Client: What sort of surface does the binder cover on the target, a DNA polymerase beta domain protein region from Desulfurococcales?

Consultant: It covers a helical face, the strands beside it and nearby loops, with a mixture of hydrophobic and charged side chains. Every structure and outcome here is a computed prediction, and none comes from an experiment.

Client: The target sequence is MSREKVDPLIEEIITDFKNKIEEKLRIKIDEIIVFGSRARGDYRVDSDIDLIIISREWRGTILDRMKHIYKLWNYELDATLIPLKPDELEEKIHSSITLRDARKYWIRIKF

The starting design, a 76-residue minibinder, is MSEEEERERERRRRAARRFKREFRRLLKEGDDEELARFLQKALDSNNADVYRAFFGDEDDFYELIEEYSEELARRR

Here is the predicted structure of the unmutated complex.
């Protein structure tokens, strides 16, 4: 039985990225959710990494947060990065058909 | 599935990929005015459902456009 569904290389990238965010922005990351093809298991080796980055300490708009964290993404794979507070995630799950359907395959990494 | 439907689906995938690449570039390197024009143009285009693919849904995209447009107006 596998404890991890995510490729070890991808897990290393996620861990490094989490640490970069916490260091540069001085916030704590509560959870990172992998979604998309890498969560479903139908990915290619060059597929994007799709992440929801959860922190109670996010400040500003989602766009402000995106501008900060995309500048920190310096890995060879491209990423979709969605920086949300826990309550914002809950609201979007109830209002977004796309997020609700993707939730079935989420791989959640709690810190 | 018809060949026309397959071609349309592929065209939408390519459009989504191009949009994601430019949006990522503008988030990293662009100024606020470039980003606002890019998002406004995307809102005016025929590819609204393409944008759903990377924000999770279309409403999140429109919400971002409105917030960003208002912020830029205040900064001028």

Binder Phe54, in a loop, only grazes target Thr80. If I introduce lysine in its place, does predicted binding go down?

Consultant: No, it holds steady. The lysine finds no lasting partner, and the binder repositions so that its Phe61 meets target Thr80 and its Leu64 meets target Ile82. There seems to be little to lose here. The starting design remains the reference, the one each candidate is compared with.

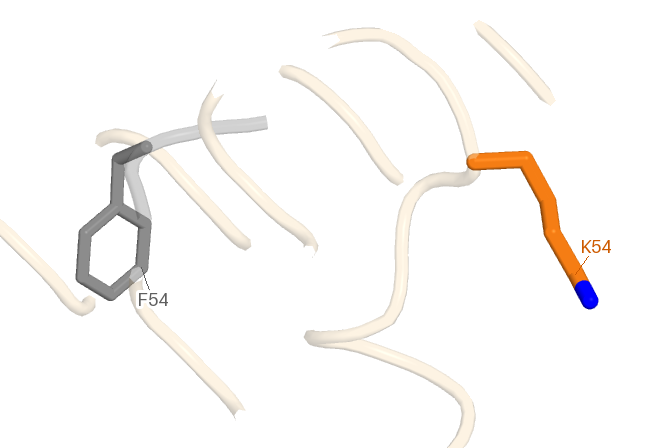
Lysine (orange) in place of Phe54 (gray), with the old binder overlaid on the new pose; target residues, blue in these close-ups, are too distant to be drawn here. Throughout, dashed lines are the polar contacts of just the one model drawn; the text goes by what most predictions agree on, which may be fewer bonds.

Client: Leu27, in the binder's first helix, rests against target Met66, Lys67 and Tyr70. Briefly: tryptophan in place of Leu27, and predicted binding?

Consultant: It impairs it severely. No reliable bound arrangement emerges, so there are no new contacts to describe. The double ring is probably too bulky for the space against the target helix.

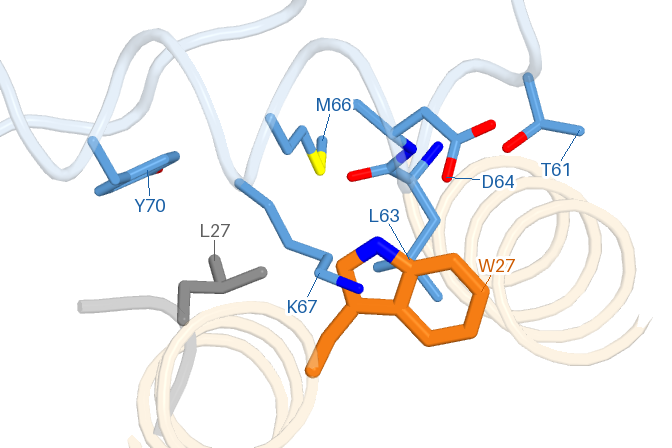
Tryptophan in place of Leu27, overlaid on the earlier pose, with target Leu63, Met66, Lys67 and Tyr70.

Client: Binder Arg24, in the same helix, forms salt bridges with target Asp48 and Asp78, lies against Tyr70, and hydrogen-bonds to Thr80 and the Ala79 backbone. With alanine in place of Arg24, is modelled binding going down?

Consultant: No, it goes up instead. Alanine retains only the Tyr70 contact, while binder Arg21 takes over the salt bridge to target Asp78. Perhaps a small side chain lets the helix sit more comfortably while a neighbor supplies the charge. This candidate becomes the reference.

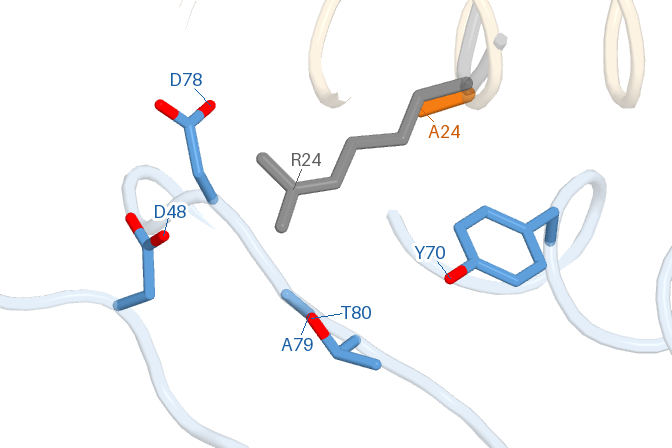
Alanine in place of Arg24, with target Asp48, Tyr70, Asp78, Ala79 and Thr80.

Client: In this reference, binder Phe54 touches target Met66 and Thr80. Good or bad for predicted binding: isoleucine in place of Phe54?

Consultant: Neither. Isoleucine just brushes Thr80, and the binder moves, bringing its Lys28 against target Lys71 and its Glu58 against target Phe35. As with lysine, rearrangement may make up for the missing ring.

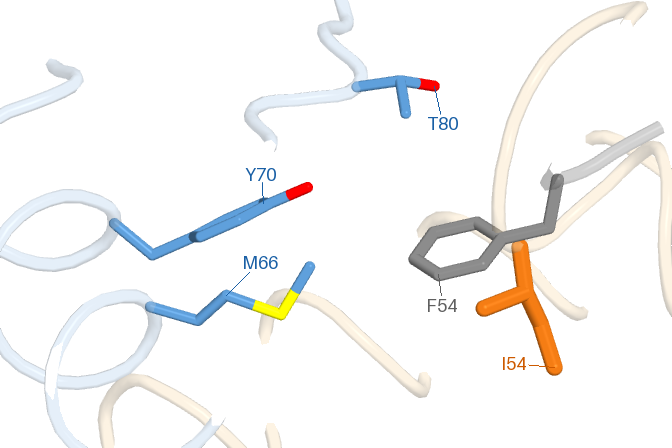
Isoleucine in place of Phe54, with target Met66, Tyr70 and Thr80.

Client: Glu63, in the binder's third helix, has a salt bridge to target Lys92. Is the candidate with arginine in place of Glu63 predicted to bind worse than the reference?

Consultant: No, they're comparable. Arginine only skims target Ser95, and binder Asp60 also loses its bridge to Lys92. These charge pairs apparently add little, as often happens where water competes for them.

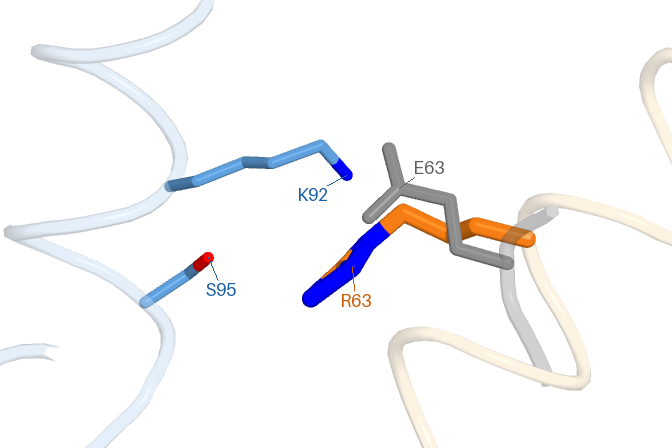
Arginine in place of Glu63, with target Lys92 and Ser95.

Client: Asp57, in the binder loop, hydrogen-bonds to target Ser96 and touches Thr98. Before I order glutamate in place of Asp57, is it expected to hurt binding?

Consultant: No, it's essentially neutral. The longer acid loses the hydrogen bond and hardly reaches Thr98, while the binder resettles with its Phe61 against target Ile82. That hydrogen bond looks dispensable.

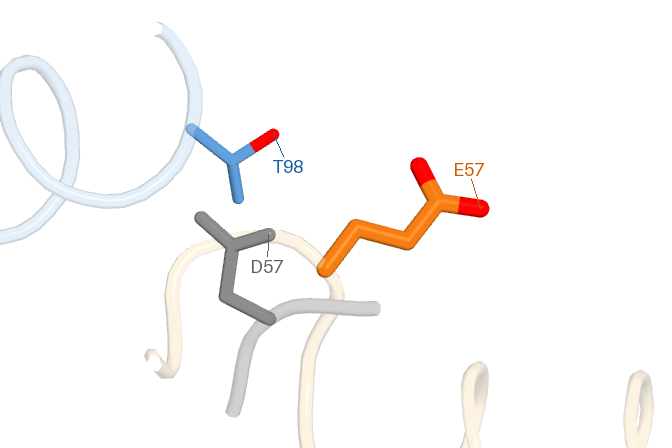
Glutamate in place of Asp57, with target Thr98 and the old binder overlaid on the new pose.

Client: Back to binder Glu63 and its bridge to target Lys92. If I introduce lysine in place of Glu63, does computed binding drop?

Consultant: No, it stays about the same. The lysine has no consistent contact with the target. With both charge reversals tolerated, this position appears peripheral.

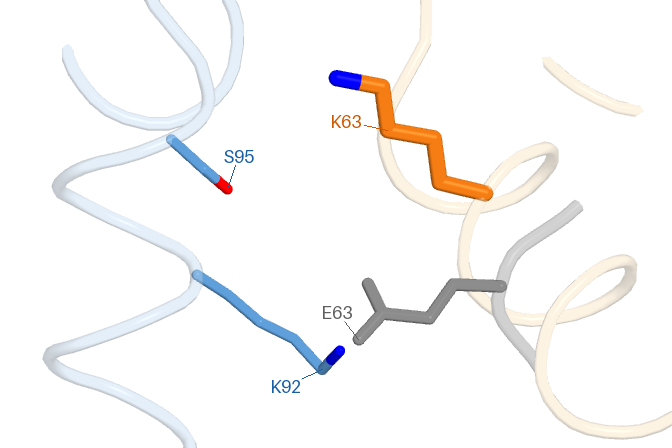
Lysine in place of Glu63, with target Lys92 and Ser95.

Client: Binder Leu27 still lies against target Met66, Lys67 and Tyr70. What does phenylalanine in place of Leu27 do to predicted binding?

Consultant: It impairs it. The ring keeps those neighbors and adds target Leu63, but the binder is displaced and its Asp57 loses the hydrogen bond to target Ser96. Together with tryptophan, this suggests that extra bulk spoils the fit even when it touches more of the target.

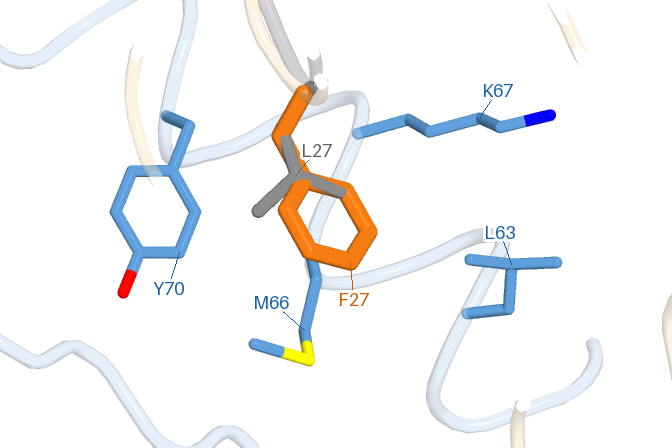
Phenylalanine in place of Leu27, with target Leu63, Met66, Lys67 and Tyr70.

Client: Phe55, in the binder loop, leans on target Ile82. After swapping in arginine in place of Phe55, does modelled binding fall?

Consultant: No, it stays level. Arginine finds no stable partner, but the binder shifts, pairing its Glu67 with target Lys92 and setting its Tyr68 against target Ile62. Those contacts may offset the loss.

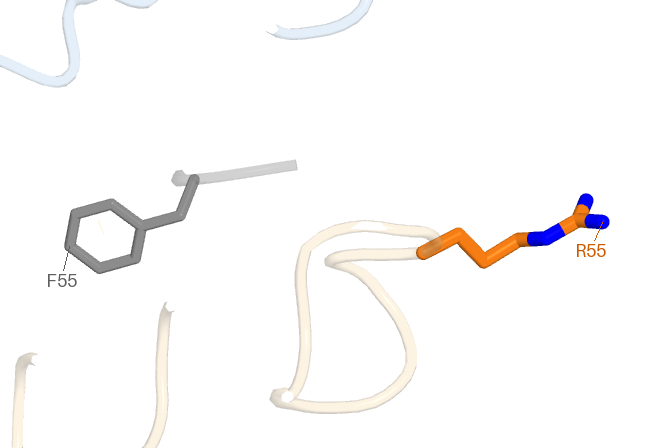
Arginine in place of Phe55, with the old binder overlaid on the new pose and no target residue near enough to draw.

Client: Asp60, in the binder's third helix, forms a salt bridge with target Lys92. Is asparagine in place of Asp60 good or bad for predicted binding?

Consultant: Neither good nor bad. The uncharged amide lightly touches target Ser96, Thr98 and Leu99. The binder moves, and again its Glu67 picks up target Lys92, so one acid can seemingly stand in for another.

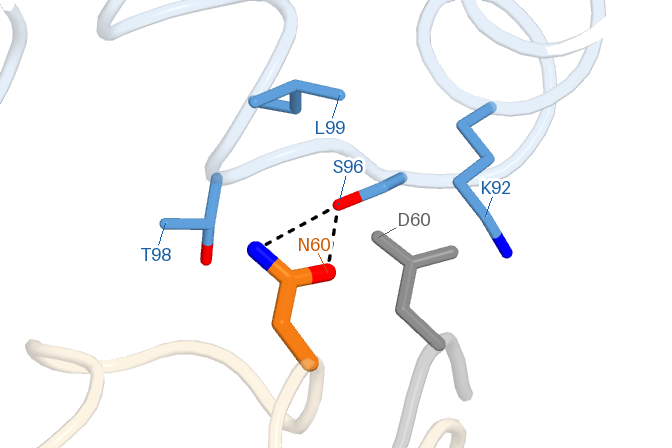
Asparagine in place of Asp60, with target Lys92, Ser96, Thr98 and Leu99.

Client: Take binder Leu27 again, against target Met66, Lys67 and Tyr70. Is aspartate in place of Leu27 predicted to bind worse than the reference?

Consultant: Yes, far worse, and no dependable bound pose emerges. Although target Lys67 is near, a short acid probably cannot replace the hydrophobic packing, and burying its charge would be costly. Both size and chemistry seem to matter here.

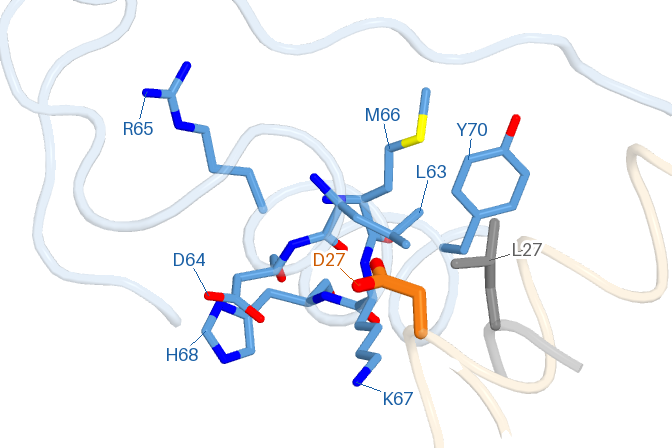
Aspartate in place of Leu27, overlaid on the earlier pose, with target Leu63, Asp64, Met66, Lys67 and Tyr70.

Client: Binder Asp57 still has its hydrogen bond to target Ser96 and its contact with Thr98. Before leucine in place of Asp57 goes on the order sheet, is binding expected to suffer?

Consultant: No, the swap is predicted to help. The binder repositions, and the leucine nestles against target Ile62, Met66 and Ile82. The backbone of binder Gly56 also hydrogen-bonds to target Lys92. Covering that hydrophobic patch, which neither acid does, is the likely benefit. This becomes the reference, with Ala24 retained.

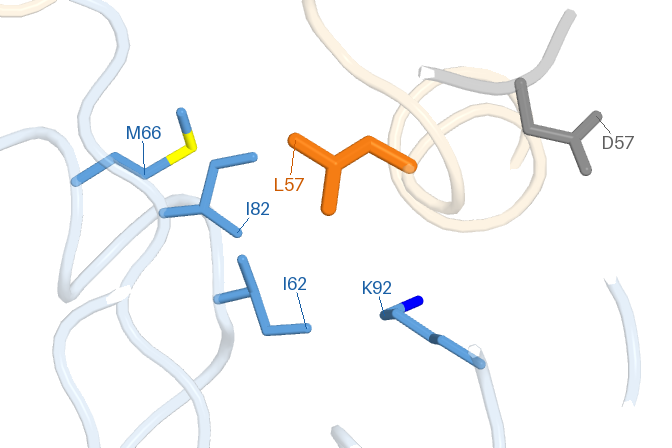
Leucine in place of Asp57, with target Ile62, Met66, Ile82 and Lys92 and the old binder overlaid on the new pose.

Client: Leu72, in the binder's third helix, has no persistent contact with the target. If I put valine in place of Leu72, does predicted binding go down?

Consultant: Yes, it drops. Valine also stays clear of the target, and the small changes elsewhere don't explain the result. Valine suits helices less well than leucine, so the binder's own structure may suffer.

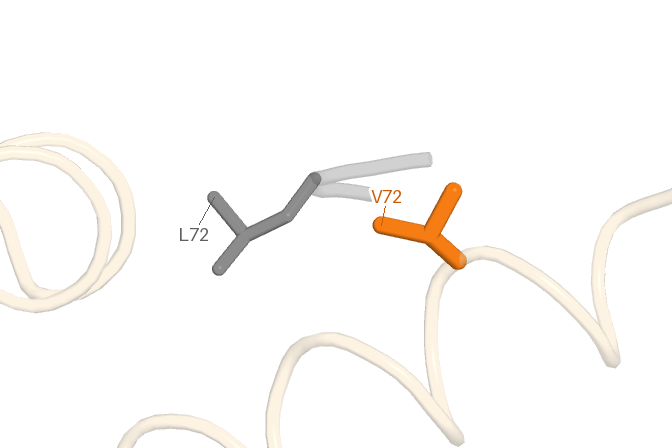
Valine in place of Leu72, with the old binder overlaid on the new pose and no target residue near enough to draw.

Client: Arg17, in the binder's first helix, sits near the like charge of target Arg44. Briefly: tryptophan in place of Arg17, and computed binding?

Consultant: No real effect. The like-charge pairing is gone, but the ring only grazes target Asp78. Any repulsion there is probably minor.

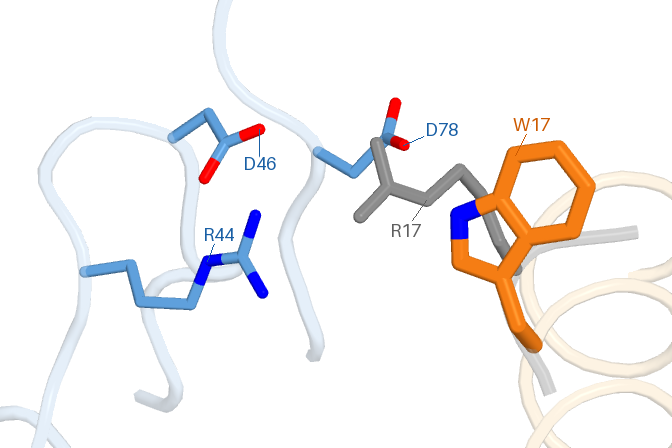
Tryptophan in place of Arg17, with target Arg44, Asp46 and Asp78.

Client: Ala53, in the binder loop, just brushes target Phe35, Thr80 and Ile82. With proline in place of Ala53, does modelled binding weaken?

Consultant: No, it strengthens. Proline sits against Thr80, and binder Phe23 gains contact with target Leu63. The ring adds a little nonpolar surface and may also steady the loop by restricting its backbone. The reference now carries Pro53 along with Ala24 and Leu57.

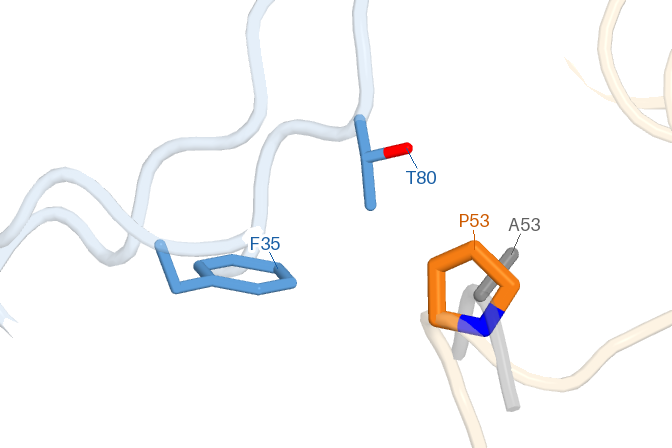
Proline in place of Ala53, with target Phe35 and Thr80.

Client: Binder Arg17 now has only a glancing contact with target Asp78. Good or bad for predicted binding: lysine in place of Arg17?

Consultant: Neither. Lysine forms salt bridges with target Asp48 and Asp78, to no clear benefit. Binder Lys20 and Arg21 already serve those acids, which may be why this position matters so little.

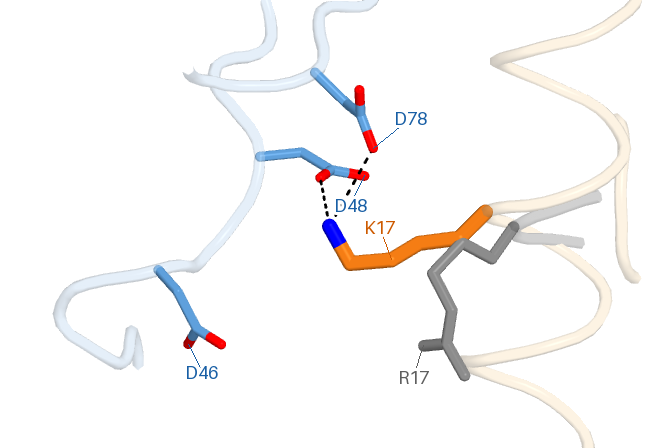
Lysine in place of Arg17, with target Asp46, Asp48 and Asp78.

Client: Binder Leu57 contacts target Ile62, Met66, Ile82 and Lys92. Is tyrosine in place of Leu57 expected to bind worse than the reference?

Consultant: Yes, worse. Tyrosine keeps only the Lys92 contact and leaves the hydrophobic patch. Its long, rigid ring with a polar tip probably cannot fit where leucine does.

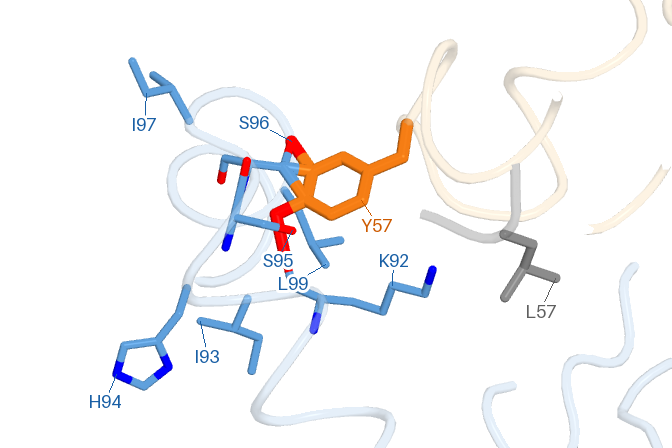
Tyrosine in place of Leu57, with target Lys92, Ser96, Leu99 and their neighbors and the old binder overlaid on the new pose.

Client: Binder Arg52, beside the loop's proline, makes slight contact with target Thr98. Before I order methionine in place of Arg52, does it hurt predicted binding?

Consultant: Yes, binding is predicted to suffer. Methionine touches Thr98 just as lightly, so the contacts offer no explanation. The arginine may matter through its charge or by supporting the binder's own shape.

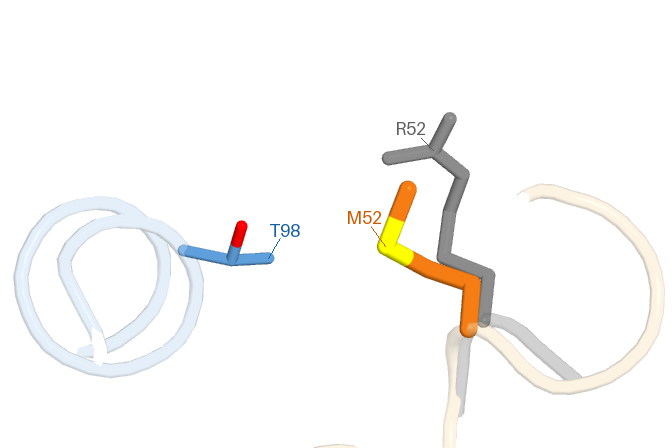
Methionine in place of Arg52, with target Thr98.

Client: Lys28, in the binder's first helix, lies along target Tyr70 and Lys71. If I introduce arginine in place of Lys28, does computed binding go down?

Consultant: No, it holds steady. Arginine keeps the same contacts, presumably because either long side chain can lie across this surface. Lysine stays in the reference.

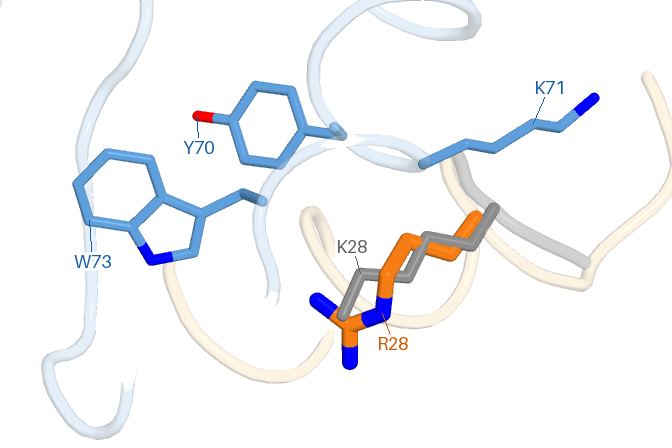
Arginine in place of Lys28, with target Tyr70, Lys71 and Trp73.

Client: Which design comes out best overall?

Consultant: The one with alanine in place of Arg24, proline in place of Ala53 and leucine in place of Asp57. It is predicted to bind far better than the start, and its interface is modelled with confidence.

Its sequence is MSEEEERERERRRRAARRFKREFARLLKEGDDEELARFLQKALDSNNADVYRPFFGLEDDFYELIEEYSEELARRR

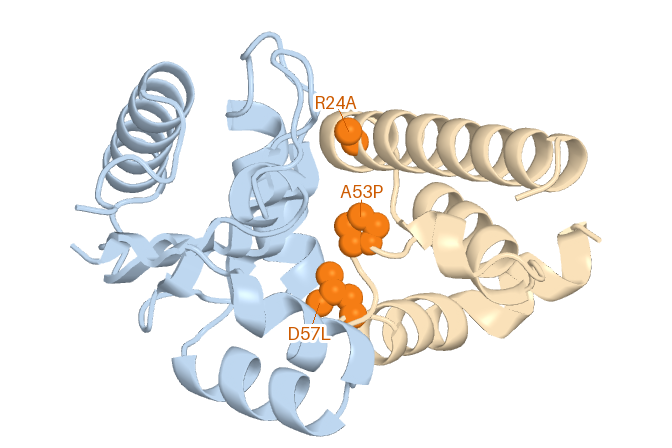
The whole final complex, with the target pale blue, the binder pale orange and side chains that differ from the start as orange spheres.

Client: So what does this target want from a binder?

Consultant: The predictions favor well-fitted hydrophobic side chains around target Met66. Leucine suits binder position 27, against target Met66, Lys67 and Tyr70, and position 57, against target Ile62, Met66 and Ile82. They also favor a small residue at binder position 24, facing target Tyr70, and proline at 53, against target Thr80. Binder Phe23, Phe61 and Leu64 cover target Leu63, though no swap tests them.

Around that core, binder Lys20 pairs with target Asp48 and Asp50, Arg21 with target Asp78, Asp32 with target Lys67, and Asp60 with target Lys92. Individual salt bridges often look replaceable, and the swaps at binder positions 17, 28, 54, 55, 60 and 63 change little in the designs where they appear.

The predictions argue against aromatic bulk or an acid at binder position 27, and against tyrosine or a return to an acid at 57. They also favor keeping binder Arg52 over methionine and Leu72 over valine, even though these residues make little or no contact with the target.